The target is a TusA family sulfurtransferase from Synechococcaceae.

Target sequence: MNAAVPAASGGGDQTPEEAPEQIAIAACLDLVGTPCPLNFIRTRLALERIPDGAWLQVDLDPGEPLTMVSQGIAADGHGLRQAARNDGSVRLWIRRHGA

Starting nanobody, numbered sequentially along the chain: QVQLVESGGGSVQAGGSLRLSCAASGYTSDNYIVGWFRQAPGKEREGVAALYSPRGRPYYADSVKGRFTVSLDNAKNTVYLQMNSLKPEDTALYYCAAEELSDDPNDKPGQSIYWGQGTQVTVSA

Predicted starting complex, target first:
Amino acid sequence: MNAAVPAASGGGDQTPEEAPEQIAIAACLDLVGTPCPLNFIRTRLALERIPDGAWLQVDLDPGEPLTMVSQGIAADGHGLRQAARNDGSVRLWIRRHGA
Amino acid sequence: QVQLVESGGGSVQAGGSLRLSCAASGYTSDNYIVGWFRQAPGKEREGVAALYSPRGRPYYADSVKGRFTVSLDNAKNTVYLQMNSLKPEDTALYYCAAEELSDDPNDKPGQSIYWGQGTQVTVSA
């Protein structure tokens, strides 16, 4: 029950980073390497395909991609949380507005 | 094979207008984000404008808002960039790009964005 360093990838779906508690991820989008503004439009389209109040996980490059997507998501009225990843990319959790 | 062919580039004096066209062929679906990028000598390529559908909200870089208009004619598989009030700073090689979207995240691994060869726009003072 208290394994110190479990290899949690028995089925191959564990990530090195976890969503904040109480977040159930409805969809994941890997946009590392995707240029602006394609990354923002892809994020916006993915949000339209999940229920209101649900969470989308998006991985992005730091810098302009992070800034543009974060600003555009906020302007569209969505919630946002973020964490840096070990490889220098940034993971976003975006809550589609509404309940 | 998706192929993108740009046209409409050229030389113009500051304050002038140009209209770029990008004809696409080989689309396997109607599910593409399309847009325009540009690269000036010695600079990184930057996104200029993009659009998912004719009725969707387009994106514009701050440097071109109010001067450039992107539009899409799905019947002709052609995306346009109307460039008004051109400035010397707009001088660049302009590329059309199309990113295929998929319902299956594992579909077509390693290929997601198609690029044209570019068309030169030169704006003299």

All structures and binding outcomes here are computed predictions, and none comes from an assay.

## Variant 1: Larger aromatic rings

Carrying tryptophan in place of Ile33, Tyr52 and Ile113, and leucine in place of Tyr59, the binder is predicted to bind far worse than the starting design. No reliable pose emerges.

Originally, Ile33 in CDR1 rests against the target's Leu38, Ile41, Arg42 and Leu45. In CDR2, Tyr52 meets target Leu45, and Tyr59 covers target Pro37, Phe40 and Met68. Ile113 in CDR3 lies on target Pro35 and Leu38. The tryptophans may overcrowd this largely nonpolar surface.

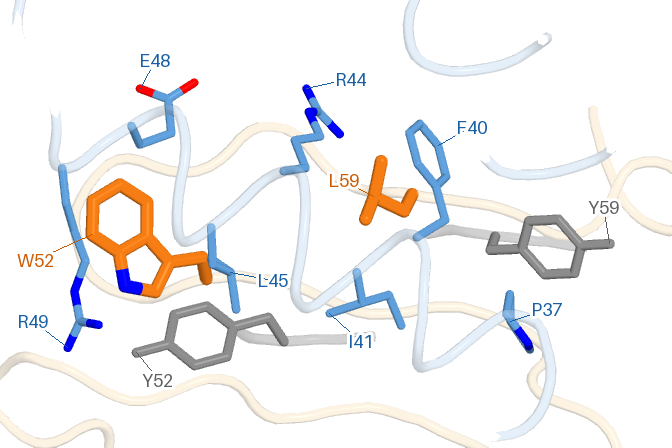
Leucine in place of Tyr59 and tryptophan in place of Tyr52 near target Pro37, Phe40 and Leu45, with old side chains gray, new ones orange and target residues blue. In every panel, a dashed line is a polar contact in that particular model; the text goes by what most predictions agree on, which may be fewer bonds.

## Variant 2: Arg57 and the CDR3 loop

If the binder is given leucine in place of Arg57 and Pro105, and arginine in place of Gly110, it is expected to bind about as well as before.

Position 57 loses its salt bridge to target Asp76 and its backbone hydrogen bond to target Arg44. In CDR3, previously unengaged positions find partners: Leu105 meets target Ala27 and Arg49, and Arg110 pairs with target Asp30. The binder's Arg55 also pairs with target Glu48. Gains and losses may cancel.

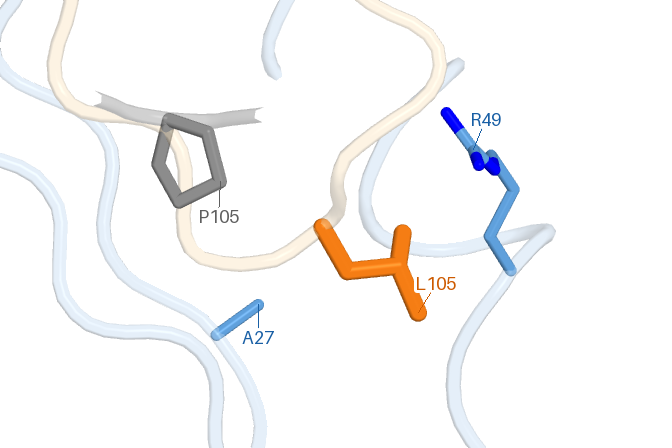
Leucine in place of Pro105 near target Ala27 and Arg49, with the old binder laid onto the new pose.

## Variant 3: The CDR3 pair alone

With only leucine in place of Pro105 and arginine in place of Gly110, predicted binding is essentially preserved.

Leu105 now touches target Ala46, while Arg110 finds no lasting partner. Even with Arg57 retained, the pair brings no evident benefit, and the starting design remains the best design so far.

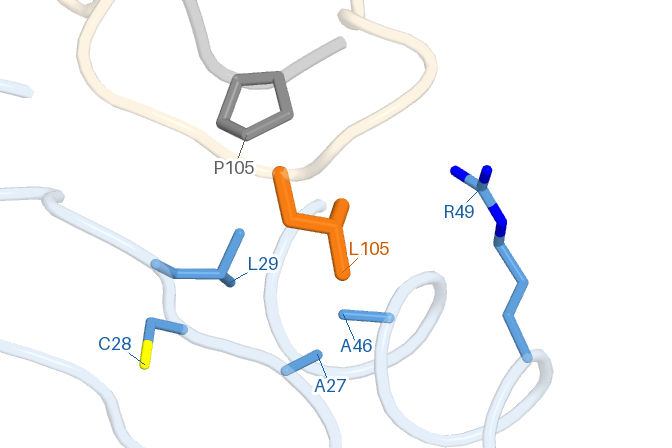
Leucine in place of Pro105 near target Ala46 and Arg49, with the old binder laid onto the new pose.

## Variant 4: Polar replacements

Carrying tyrosine in place of Ile33, lysine in place of Arg57, and aspartate in place of Tyr59 and Glu99, the binder is predicted to bind far worse.

Its placement becomes uncertain. Asp59 would bring a charge to the nonpolar patch around target Phe40, and the shorter Asp99 might not sustain the salt bridge that Glu99 makes with target Arg42. Tyr33 may also be too bulky.

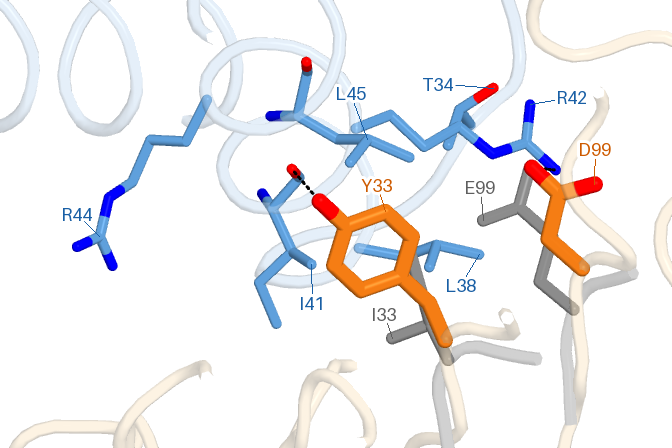
Tyrosine in place of Ile33 and aspartate in place of Glu99 near target Leu38, Ile41 and Arg42.

## Variant 5: Arginine and serines

If the binder is given arginine in place of Ile33 and serine in place of Ala50 and Tyr59, it is expected to bind far worse.

Again the pose is unresolved. Arg33 would put positive charge beside target Arg42, and Ser59 removes a broad packing surface. Ala50 only grazes target Pro37, Leu38 and Ile41, but those neighbors offer a hydroxyl little compensation for lost water.

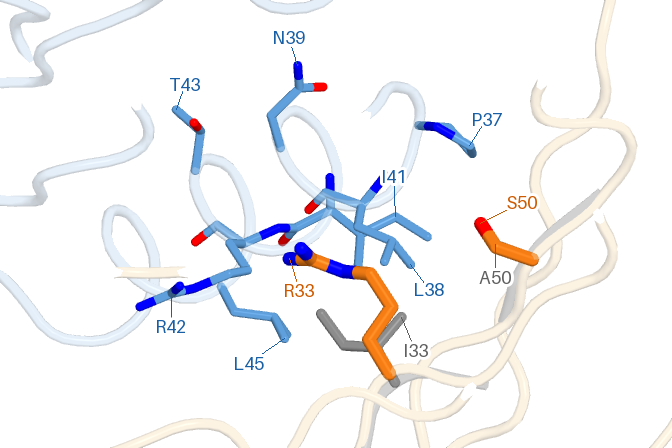
Arginine in place of Ile33 and serine in place of Ala50 near target Leu38, Ile41 and Arg42, with the variant laid onto the earlier pose.

## Variant 6: Changes in CDR1

With aspartate in place of Asn31 and methionine in place of Ile33, predicted binding is impaired.

No dependable pose is found. Asn31 has no stable contact to lose, so suspicion falls on position 33, where a long, flexible methionine may fit the target's helix less well than a branched side chain.

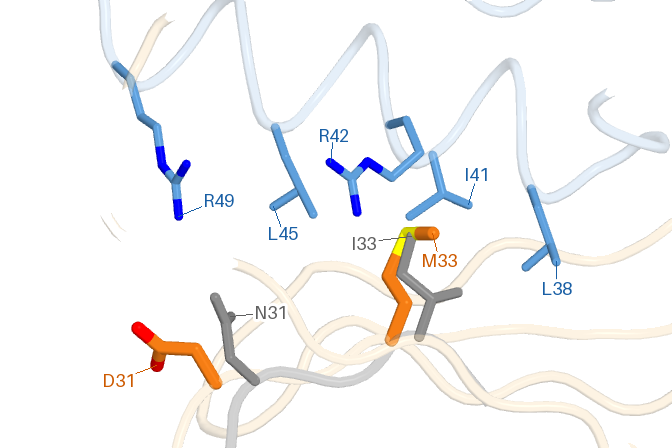
Methionine in place of Ile33 and aspartate in place of Asn31 near target Leu38, Arg42 and Leu45.

## Variant 7: Serines in CDR3

Carrying proline in place of Ser102 and threonine in place of Ser112, the binder is predicted to bind like the best design so far.

Neither serine holds the target. Pro102 merely brushes target Arg42 and Thr112 stays unengaged, consistent with a nearly neutral change.

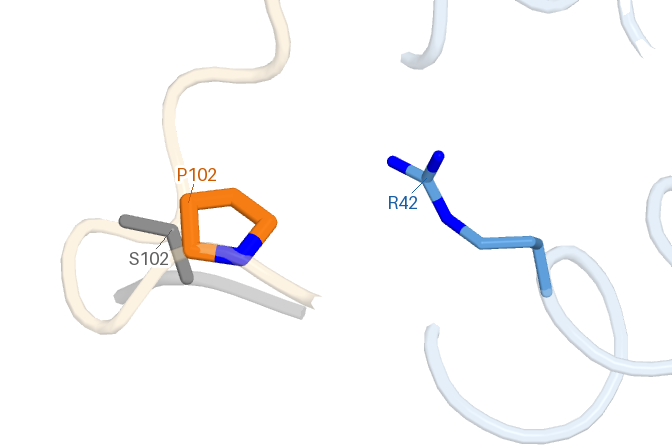
Proline in place of Ser102 beside target Arg42.

## Variant 8: Positions 52 and 113

If the binder is given leucine in place of Tyr52 and threonine in place of Ile113, it is expected to bind far worse.

No convincing pose remains. Leucine removes the ring lying against target Leu45, while threonine brings a hydroxyl toward target Pro35 and Leu38. Either could weaken nonpolar packing.

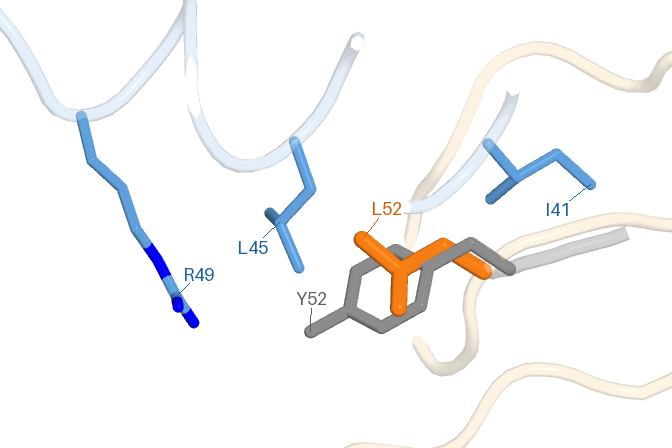
Leucine in place of Tyr52 near target Ile41, Leu45 and Arg49.

## Variant 9: Positions 55, 101 and 102

With leucine in place of Arg55, valine in place of Leu101 and proline in place of Ser102, predicted binding is improved. This becomes the best design so far, and all three mutations carry forward.

Leu101 lies against target Arg42, whereas the shorter Val101 also meets target Leu45. Pro102 again skims Arg42, and position 55 has no lasting contact before or after. Elsewhere, the binder's Pro105 reaches target Ala27, its Asn106 hydrogen-bonds to the backbone of target Cys28, and its Ile113 meets target Thr34. Valine and proline may settle CDR3 closer to the target, though neither is tested alone.

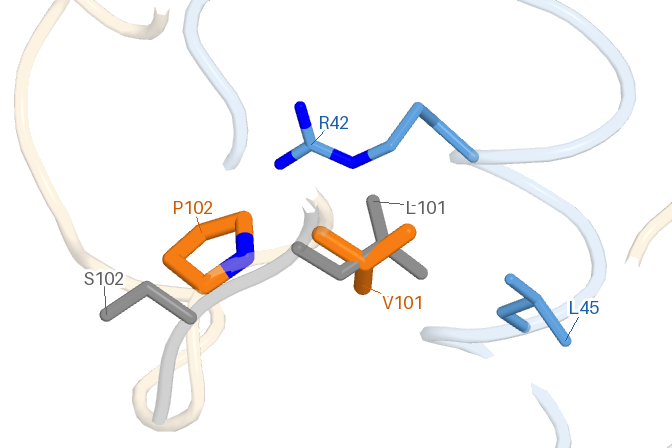
Valine in place of Leu101 and proline in place of Ser102 near target Arg42 and Leu45.

## Variant 10: CDR1 and CDR3 together

Carrying valine in place of Ile33, glutamine in place of Glu99, leucine in place of Pro105 and arginine in place of Gly110, the binder is predicted to bind better. All four mutations enter the best design so far.

Val33 keeps target Leu38, Ile41 and Arg42 but releases Leu45. Gln99 trades the salt bridge for hydrogen bonds to target Thr34 and Arg42, as an amide can both donate and accept. Leu105 extends from target Ala27 to Ala46 and Arg49, while Arg110 lies against target Val32 and forms a salt bridge with Asp30. These last two mutations are neutral in variant 3, so they may depend on the reshaped loop, or the benefit may come from the others.

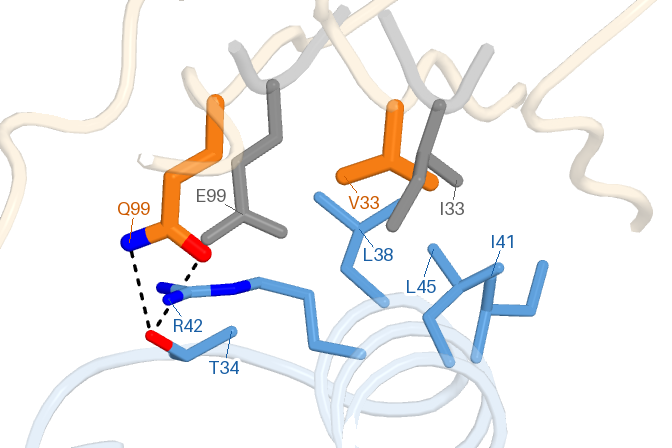
Valine in place of Ile33 and glutamine in place of Glu99 near target Thr34, Leu38 and Arg42.

## Variant 11: Lysines, leucine and methionine

If the binder is given lysine in place of Val34 and Arg110, leucine in place of Ala50 and methionine in place of Leu105, it is expected to bind far worse.

The pose shifts. Leu50 presses on target Pro37, Met105 only grazes target Leu29 and Arg49, and Lys110 loses the salt bridge to target Asp30. The binder's Gln99 also leaves target Thr34. Extra bulk at 50 may displace the binder, and Lys34, at a position that usually faces the nanobody core, may disturb the fold.

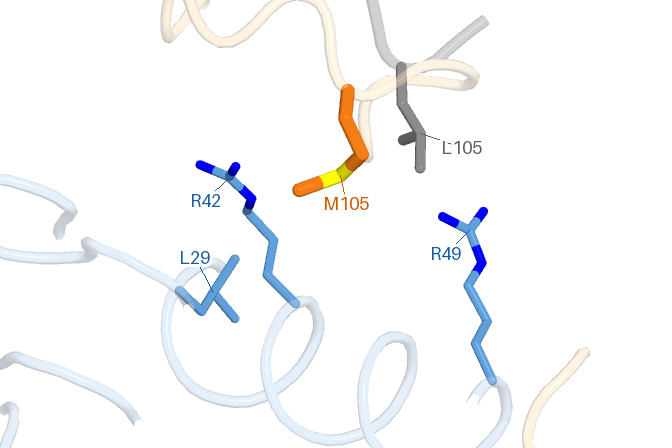
Methionine in place of Leu105 near target Leu29 and Arg49, with the old binder laid onto the new pose.

## Variant 12: Tyr52 and Pro102

With tryptophan in place of Tyr52 and alanine in place of Pro102, predicted binding is impaired.

Trp52 still rests on target Leu45, but position 102 loses a backbone hydrogen bond to target Arg49. Added packing by the binder's Ala50 and Tyr59 on target Ile41 does not compensate. Losing proline's rigidity may loosen the loop, although the larger ring could also be responsible.

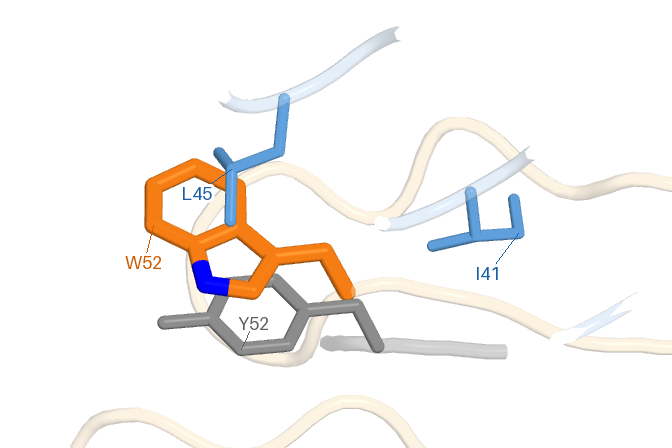
Tryptophan in place of Tyr52 near target Ile41 and Leu45.

## Variant 13: Pro58 and Ile113

Carrying threonine in place of Pro58 and valine in place of Ile113, the binder is predicted to bind better. Both mutations join the best design so far.

Val113 keeps target Pro35 but releases Thr34, and position 58 stays out of contact. Its neighbor Arg57 leaves target Arg44, a like charge, and pairs with target Glu48. Replacing proline may free the backbone for this more favorable pairing, though the contribution of Val113 cannot be separated.

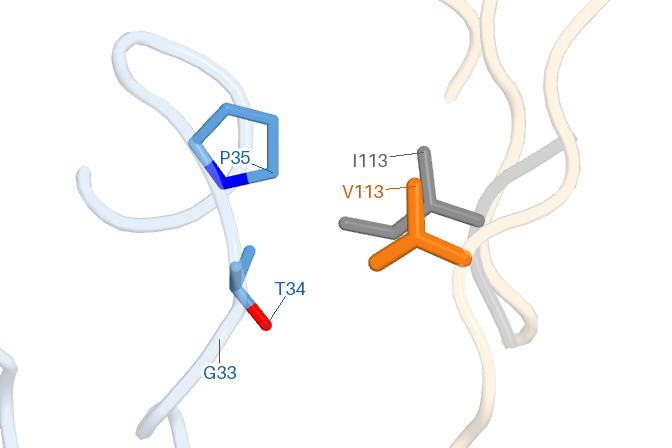
Valine in place of Ile113 near target Thr34 and Pro35.

## Variant 14: Positions 52, 101 and 105

If the binder is given phenylalanine in place of Tyr52, leucine in place of Val101 and glutamate in place of Leu105, it is predicted to bind worse.

Phe52 retains target Leu45, but Leu101 loses it. Glu105 turns to target Leu29 and a salt bridge with Arg42, abandoning Ala27, Ala46 and Arg49. The binder's Asp103 also loses its backbone hydrogen bond to Arg49. The new charge pair apparently does not repay these losses.

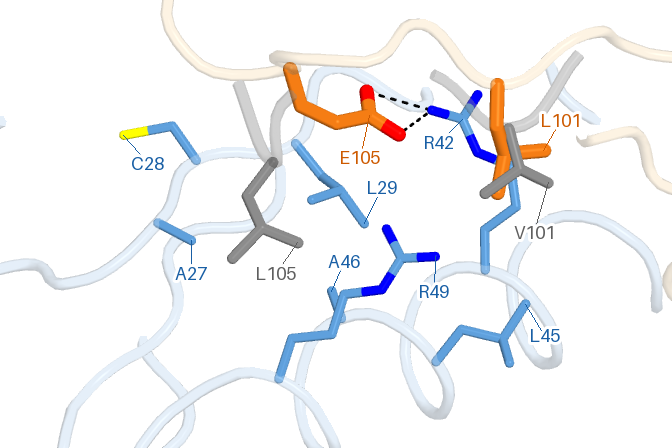
Glutamate in place of Leu105 and leucine in place of Val101 near target Arg42, Leu45 and Ala46.

## Variant 15: Leu105 and Asn106

With isoleucine in place of Leu105 and tryptophan in place of Asn106, predicted binding is essentially preserved, and neither mutation is kept.

Ile105 holds target Ala27 and Ala46 and exchanges Arg49 for Leu29. Trp106 spreads over target Met1 and Ile25 through Cys28, hydrogen-bonding to the backbone of Ala26 instead of Cys28. The broader contact brings no evident gain.

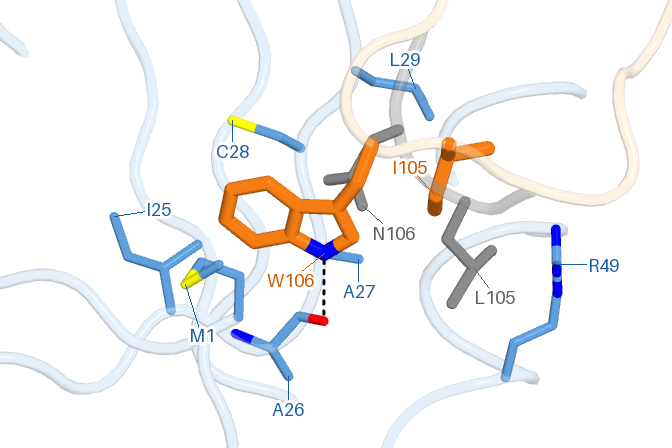
Isoleucine in place of Leu105 and tryptophan in place of Asn106 near target Ala26, Ala27, Cys28 and Leu29.

## Variant 16: Nonpolar replacements

Carrying phenylalanine in place of Tyr52, alanine in place of Val101 and leucine in place of Asn106, the binder is predicted to bind worse.

Phe52 adds target Ile41, but Ala101 loses target Leu45. Leu106 sits loosely by the target's strand and, unlike asparagine or tryptophan, has no side-chain donor for its backbone. These losses may outweigh a new salt bridge between the binder's Asp103 and target Arg49.

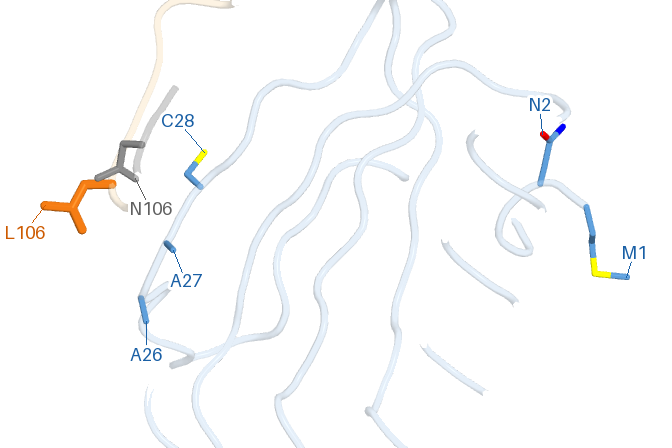
Leucine in place of Asn106 near target Ala26, Ala27 and Cys28.

## Variant 17: CDR2 and CDR3 together

If the binder is given lysine in place of Arg57, isoleucine in place of Tyr59, serine in place of Gln99 and leucine in place of Val113, it is expected to bind far worse.

Lys57 still pairs with target Glu48, and Ile59 keeps target Pro37, Phe40 and Ile41. However, the short Ser99 loses target Thr34, Leu113 only skims target Pro35, and the binder's Val101 leaves target Arg42. A looser CDR3 is plausible, but these changes only partly explain so large a drop.

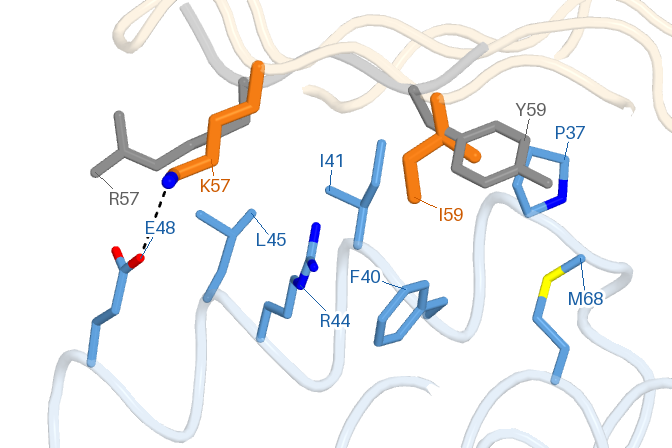
Isoleucine in place of Tyr59 and lysine in place of Arg57 near target Phe40, Ile41 and Glu48.

## The resulting design

Variant 13 is the best overall. It has a confidently modelled interface and is predicted to bind far better than the starting design.

Its sequence: QVQLVESGGGSVQAGGSLRLSCAASGYTSDNYVVGWFRQAPGKEREGVAALYSPLGRTYYADSVKGRFTVSLDNAKNTVYLQMNSLKPEDTALYYCAAQEVPDDLNDKPRQSVYWGQGTQVTVSA

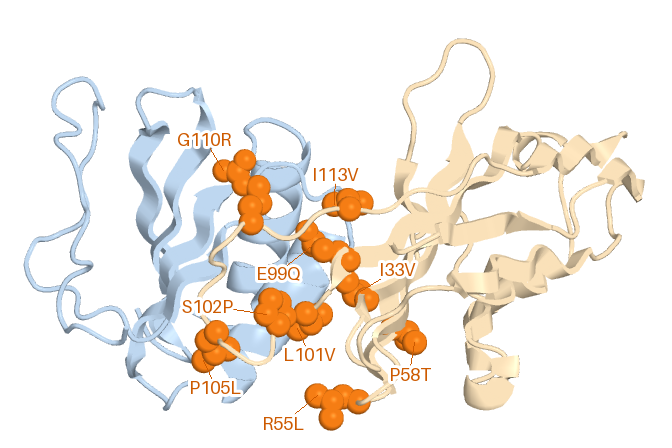
The whole complex, with the target pale blue, the binder pale orange and side chains that differ from the start as orange spheres.

## What the target asks of a binder

The predictions favor close nonpolar packing on the target from Pro35 to Leu45. The binder supplies compact, branched valines at 33, 101 and 113, tyrosines at 52 and 59, and the framework residues Phe37 and Trp115 against target Pro35.

Around this patch, they favor matched polar partners: the binder's Gln99 for target Thr34 and Arg42, Arg57 for target Glu48, and Arg110 for target Asp30. Along the target's strand, a branched nonpolar residue suits binder position 105 and a hydrogen-bond donor suits 106. The binder's Asp107 bonds to the backbone of that strand and pairs with target Arg42.

They disfavor long, bulky or charged side chains at binder position 33, replacement of either tyrosine, shortening at 99 and negative charge at 105. Because these mutations all occur in combination, each preference remains an inference.